Interviewer: The target is an HTH domain-containing protein from Selenomonas.

Target sequence: MAQSERREAILQALYMRRHDTMGNLAHEFSVSRQTILSDINVLSLDHPEIEIRSGRWGGGVYIKNGFRSDRKYLKPDEKELLVSLRKQLDENQKVIMDGLLKRLAI

Starting minibinder: MSRREARRIRELLEEIRRALTEEEREYLLWNVDVGDDDDYDDDQFRNDMAEALEDPEERREAVNFLRRYLPPRGAEAFRKLLRLLA

Predicted complex (target, then binder):
């Protein structure tokens, strides 16, 4: 997965979950905790809603209350449904679906 | 906190460990904020969690961590732990 694609996926995950840990993200994306921290630091430059908290039991990355993405993204189950339905589409329809997924699913 | 209560906390944490699969135990460890400590292991987790549950100032966060991340196989022992701490 390209670095920019991973960063977008991390951002979507944080908006969906409101909080996650560096370790869980590192496992999910098959990268080091250091790589995840670097990604979060880069995302934070353009996303002031991202808060990194310290603490053994509650530490990690949070999306501050009251912030929501202006862009509405698919929920994980909605994405899985659309990916499943894509298999039934003809080639022209697949191009349209891929564009939709690129815009709304990270 | 009494020595008996502290011992019982550690017994219940061991009961939790035994109820979980290796993968589920690793999941718990991934969610502890330990910086770059790639050597953080299950024994360290049990000791840190026991110390946190014994400390009135840290106890709430430790309990909330378990509520959030403990897989369902650990739920019975966790309920016993909650009754002990009540």
């Amino acid at each position: 997965m390209a670095q920019s694609e991973r960063r977008e996926a991390i951002l979507q995950a944080l908006y969906m979950r409101r909080h996650d840990t560096m370790g869980n993200l590192a496992h999910e994306f098959s990268v080091s905790r250091q790589t995840i921290l670097s990604d979060i630091n880069v995302l934070s430059l353009d996303h002031p809603e991202i808060e990194i908290r310290s603490g053994r039991w509650g530490g990690g990355v949070y999306i501050k209350n009251g912030f929501r993405s202006d862009r509405k993204y698919l929920k994980p189950d909605e994405k899985e449904l659309l990916v499943s339905l894509r298999k039934q589409l003809d080639e022209n329809q697949k191009v349209i679906m891929d564009g939709l997924l690129k815009r709304l699913a990270i | 906190m009494s020595r008996r209560e502290a011992r019982r906390i550690r017994e219940l944490l061991e009961e939790i460990r035994r109820a979980l699969t290796e993968e589920e135990r690793e999941y718990l460890l991934w969610n502890v904020d330990v910086g770059d400590d790639d050597d953080y292991d299950d024994d360290q987790f049990r000791n840190d969690m026991a110390e946190a549950l014994e400390d009135p100032e840290e106890r709430r966060e430790a309990v909330n961590f378990l509520r959030r991340y403990l897989p369902p196989r650990g739920a019975e022992a966790f309920r016993k732990l909650l009754r002990l701490l009540a």

All structures and binding effects here are computational predictions, with no experimental measurements behind them.

The first mutant is V32F, in a binder loop where Val32 rests against the target's Arg56 and Trp57. How does it compare with the starting design, our parent?

Designer: Its predicted affinity falls short. Phe32 touches the same residues, but despite new contacts elsewhere, binder Asp33 loses its backbone hydrogen bond to Arg56, and binder Asn31 leaves target Thr21. The larger ring may displace the loop.

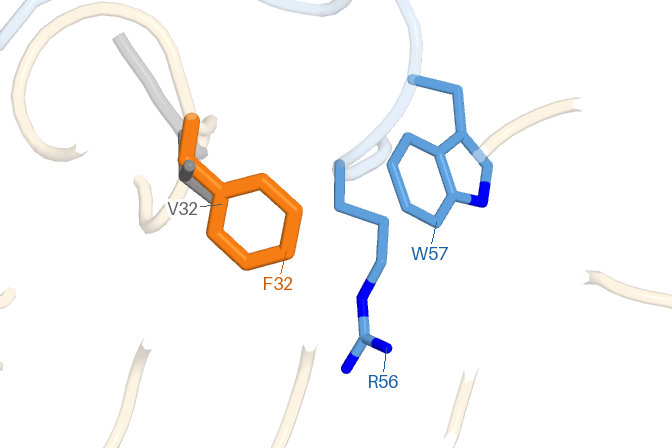
V32F beside target Arg56 and Trp57, with the old side chain gray, the new one orange and target residues blue. Here and below, any dashes link polar atoms that lie close in one sampled model; some don't hold up in repeat predictions, and the text doesn't count them.

Interviewer: Binder Asn31, in helix 2, hydrogen-bonds to target Thr21, while Met49, in helix 3, lies against target Trp57. What do N31L and M49A do to complex formation?

Designer: It is predicted to be disfavoured. Leucine cannot form that side-chain bond and settles against target Asn24, while Ala49 hardly reaches Trp57. Either loss could be responsible.

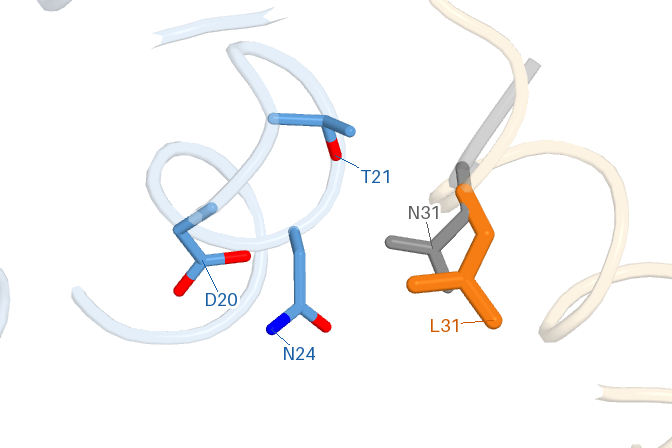
N31L with target Asp20, Thr21 and Asn24.

Interviewer: Binder Trp30 sits on target Gly23 and His27, and Glu58, in helix 4, hydrogen-bonds to target Trp57. Are W30H and E58L worth it?

Designer: Probably not; binding is predicted to fall. His30 keeps the same partners with a smaller ring, and Leu58 has no lasting contact. Reduced coverage or the missing bond may be the cost.

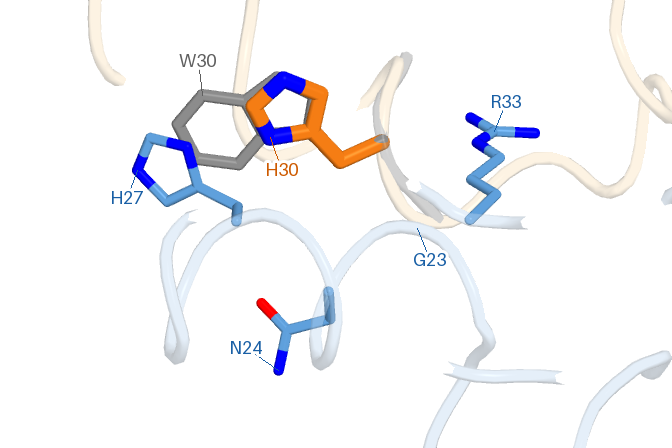
W30H with target Gly23, Asn24, His27 and Arg33.

Interviewer: Suppose E58L comes with A62I, where the binder's alanine only grazes target Trp57. Would binding remain the same?

Designer: No, it is predicted to decrease sharply. No reliable pose emerges, so crowding by the branched isoleucine is only a guess.

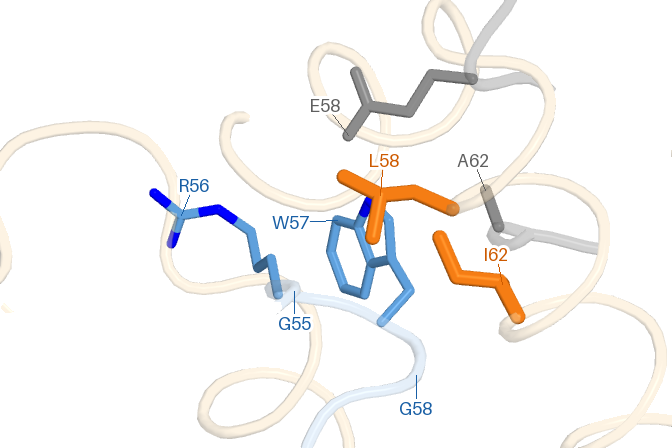
E58L and A62I laid onto the parent's pose, with target Gly55, Arg56, Trp57 and Gly58.

Interviewer: Is the interaction likely to be reinforced by E58L with A62S at those same positions?

Designer: No, the prediction is that it weakens. Ser62 touches target Trp57, but Leu58 stays out of contact. The drop is milder than with isoleucine, suggesting that position 62 tolerates a small side chain better.

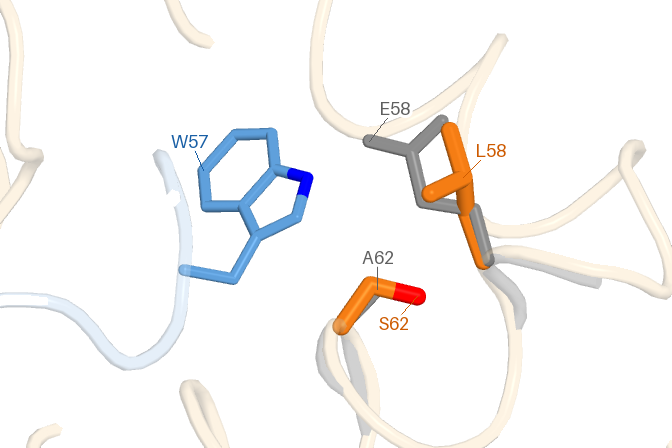
E58L and A62S near target Trp57, with the old binder laid onto the new pose.

Interviewer: Phe65, in binder helix 4, also leans on target Trp57. How does F65E compare with the parent?

Designer: Its predicted affinity is far lower, and it has no dependable pose. This substitution stands alone, so the position clearly matters in the model. A carboxylate is probably a poor replacement for an aromatic surface against the indole ring.

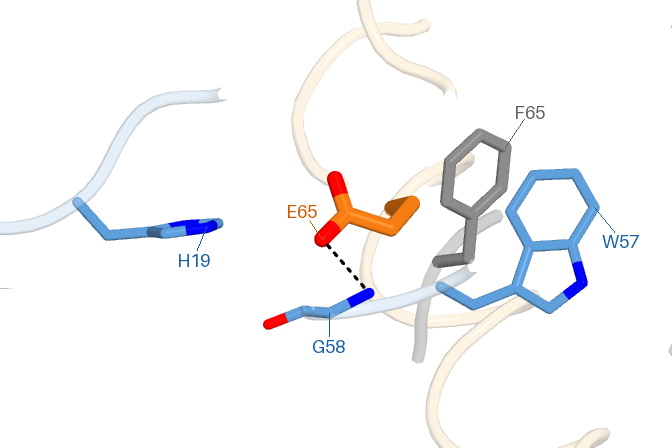
F65E with target His19, Trp57 and Gly58.

Interviewer: Binder Tyr27 brushes target Asn24. Asp48, in helix 3, touches target Trp57 and forms a salt bridge with Arg56. What do you predict for Y27L with D48S?

Designer: Complex formation is predicted to be less favourable, with the pose uncertain. Serine cannot supply the charge pairing, a plausible cause, though Y27L may contribute.

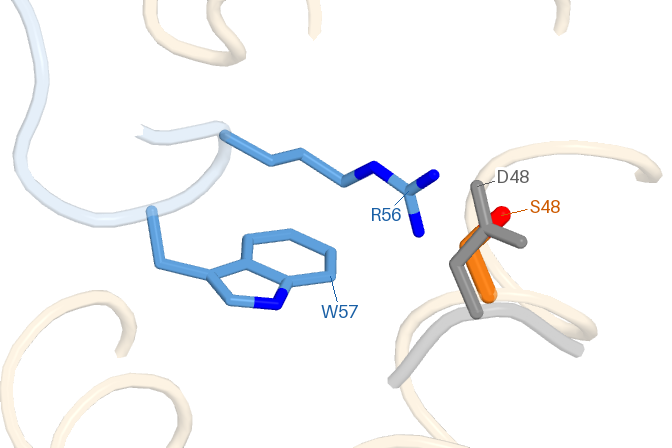
D48S with target Arg56 and Trp57.

Interviewer: In binder helix 4, Glu61 lies against target Trp57, and Tyr69 hydrogen-bonds to target His19. Are E61Y and Y69G worth making?

Designer: Probably not, as weaker binding is expected. Tyr61 still meets Trp57, but Gly69 loses His19 and binder Glu58 loses Trp57. New hydrogen bonds elsewhere apparently do not compensate, and glycine may also loosen the helix.

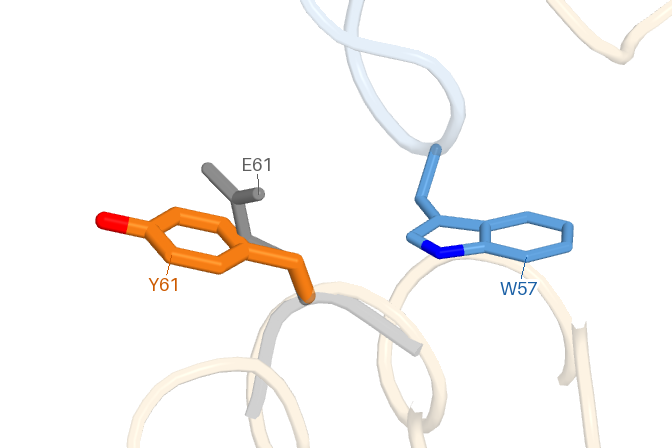
E61Y beside target Trp57.

Interviewer: Back in binder helix 2, Trp30 covers target Gly23 and His27, and Asn31 bonds to Thr21. With only W30R and N31Q, would binding stay the same?

Designer: No, it is predicted to increase, and this mutant becomes the parent. Arg30 keeps the old contacts, reaches target Asn24 and bonds through its backbone to Thr21, which Gln31 also holds. The binder's loop gains contacts with target Arg33 and Gln34. Long polar side chains may suit this polar patch, though neither substitution earns the credit alone.

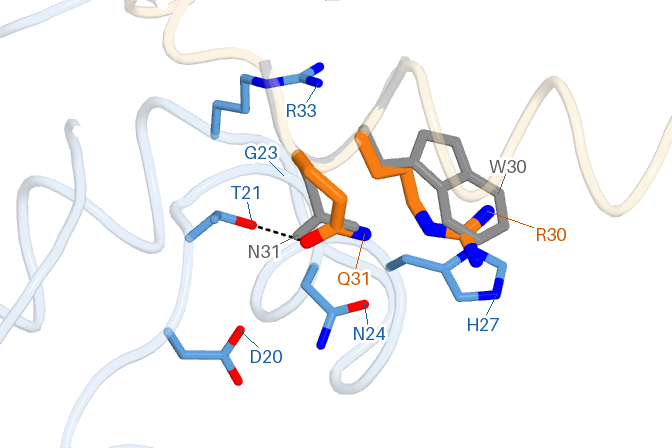
W30R and N31Q with target Asp20, Thr21, Gly23, Asn24, His27 and Arg33.

Interviewer: Binder Gln31 now bonds to target Thr21, and Ala52, in helix 3, touches target Trp57. Would Q31R with A52L reinforce the interaction?

Designer: No, it is predicted to be severely undermined. There is no trustworthy pose to explain why, although leucine could overfill the space beside Trp57.

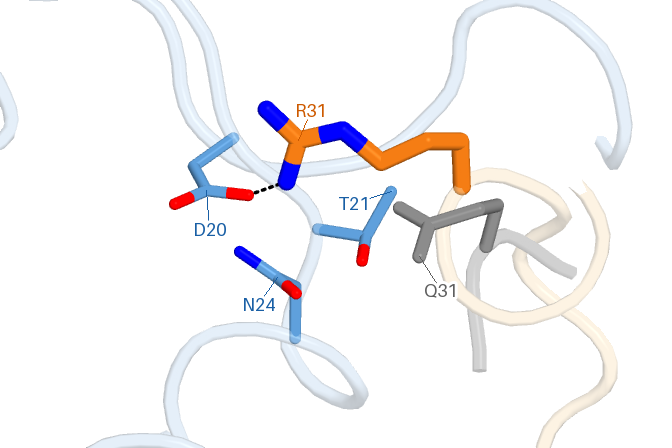
Q31R with target Asp20, Thr21 and Asn24.

Interviewer: Asp33, in the binder's loop, pairs backbone to backbone with target Arg56 and touches Gly59. How does D33N compare?

Designer: It outperforms the parent in predicted affinity and replaces it. Asn33 keeps those contacts and adds hydrogen bonds to the backbone of target Arg53 and Gly55. The likely reason is that an amide can donate to backbone carbonyls, which a carboxylate cannot.

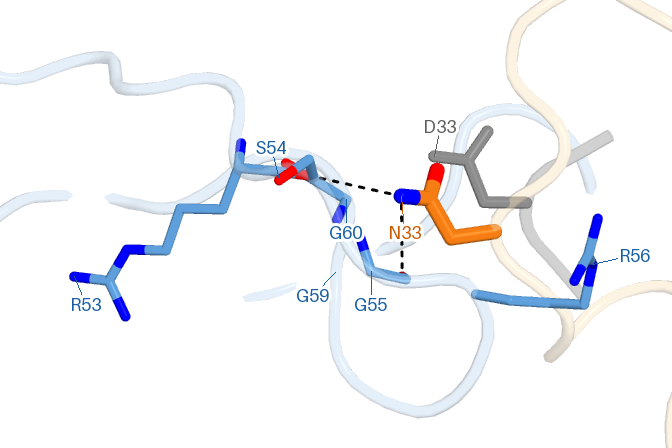
D33N with target Arg53, Ser54, Gly55, Arg56, Gly59 and Gly60.

Interviewer: Along with those Asn33 bonds, the binder's loop has Asp38 in a salt bridge with target Arg33. What do N33L and D38Y do to complex formation?

Designer: It is predicted to be disfavoured. Leu33 keeps the backbone pairing with Arg56 but loses the bonds to Arg53 and Gly55. Tyr38 gives up Arg33 and only skims target Ser32. Both sites seem to prefer their polar partners.

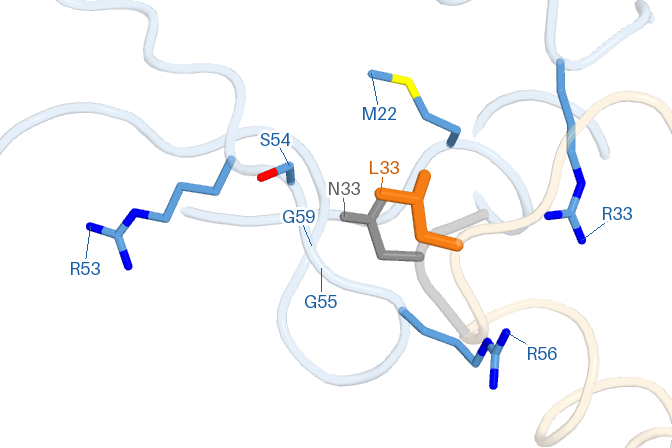
N33L with target Met22, Arg33, Arg53, Ser54, Gly55, Arg56 and Gly59.

Interviewer: Binder Val34 scarcely reaches target Arg33, and Ala62 scarcely reaches Trp57. Are V34F and A62E worth it?

Designer: Probably not; binding is predicted to fall steeply. Phe34 does lie against Arg33, and Glu62 hydrogen-bonds to Trp57. However, binder Asp38 no longer packs against Arg33, Ala52 leaves Trp57, and Glu58 loses its bond there. The newcomers may simply displace existing contacts.

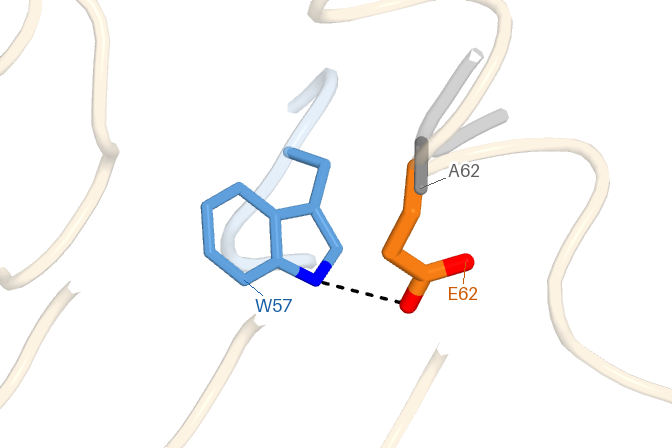
A62E beside target Trp57.

Interviewer: Binder Val32 touches target Arg56 and Trp57, and Phe45, in helix 3, touches Trp57. Would V32L with F45M leave binding unchanged?

Designer: No, a decrease is expected. Leu32 keeps its partners, but Met45 makes no stable contact. Losing the aromatic ring may matter, as may extra bulk at 32, which would fit V32F.

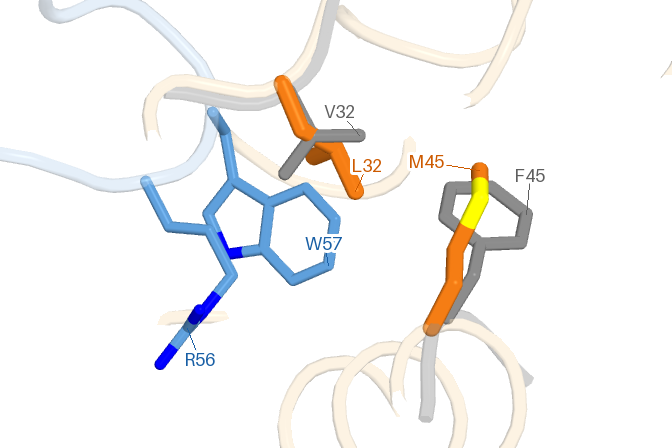
V32L and F45M with target Arg56 and Trp57.

Interviewer: Binder Asp38 holds target Arg33 by a salt bridge and a hydrogen bond to its backbone, while Asp55 has no regular target contact. Would D38E with D55S reinforce the interaction?

Designer: Yes, that is the prediction, and this is the new parent. Glu38 keeps the same interactions, Ser55 stays clear of the target, and binder Glu58 lets go of Trp57. These contacts do not explain the gain, though they suggest that Glu58's bond is dispensable here.

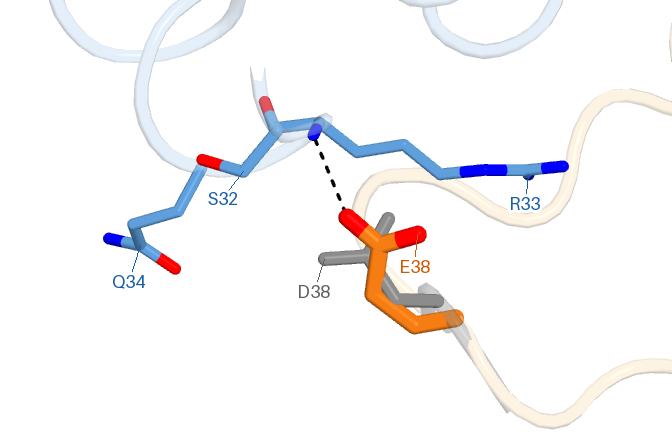
D38E with target Ser32, Arg33 and Gln34.

Interviewer: Binder Asp48 still pairs with target Arg56, and Ala62 sits at the edge of Trp57. How does D48Y with A62M compare?

Designer: It falls far short in predicted affinity. Both new residues touch Trp57, and binder Glu51 takes over the salt bridge to Arg56. But binder Asp37 and Glu38 lose their hydrogen bonds to target Arg33, so the added bulk may disturb how the binder sits.

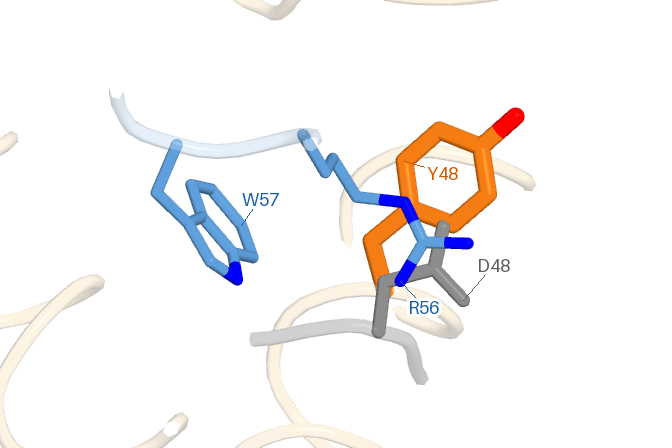
D48Y with target Arg56 and Trp57.

Interviewer: What about complex formation with D48W, at that same salt bridge, plus R68F, where the binder's arginine only lightly touches target His19?

Designer: It is predicted to be strongly disfavoured. Trp48 lies against Arg56 and Trp57 without the salt bridge, and Phe68 makes no consistent contact. The pose shifts, and the same bonds to target Arg33 disappear. Every replacement of Asp48 fares worse, which suggests a preference for the small acid, although each comes with a second substitution.

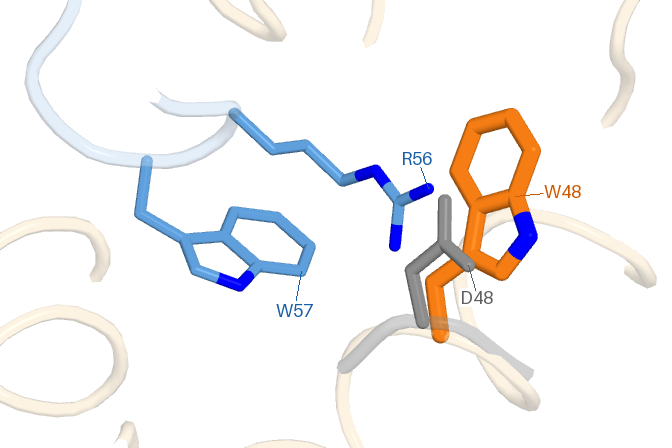
D48W with target Arg56 and Trp57.

Interviewer: Which design is best overall?

Designer: The one carrying W30R, N31Q, D33N, D38E and D55S. It is predicted to bind far better than the start, with a confidently modelled interface.

Final sequence: MSRREARRIRELLEEIRRALTEEEREYLLRQVNVGDDEDYDDDQFRNDMAEALESPEERREAVNFLRRYLPPRGAEAFRKLLRLLA

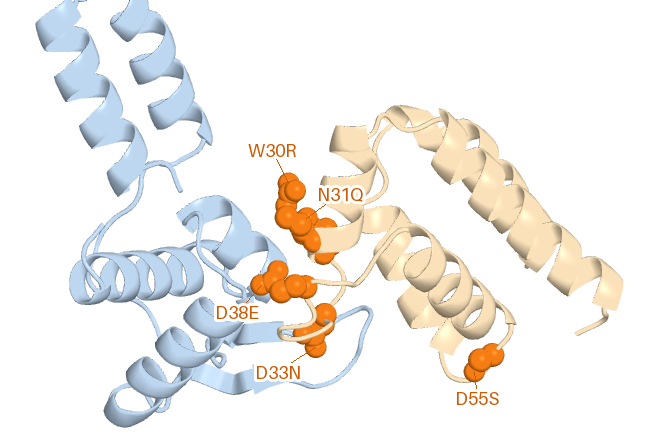
The final complex, with the target pale blue, the binder pale orange and side chains that differ from the start as orange spheres.

Interviewer: What does this target want from a binder?

Designer: The predictions favour a snug hydrophobic pocket around target Trp57, made from binder Val32, Phe45, Met49, Ala52 and Phe65. Around it they favour polar partners: an amide at binder position 33 for the backbone of target Arg53 and Gly55, and acids at 48 and 38 for target Arg56 and Arg33. Long polar residues at 30 and 31 suit the target's Thr21, Asn24 and His27 patch.

They argue against charge at binder position 65 and extra bulk at 32. Less certainly, because those substitutions come in pairs, they argue against enlarging Ala52 or Ala62 and against trading the interface's acids or amides for hydrophobic side chains.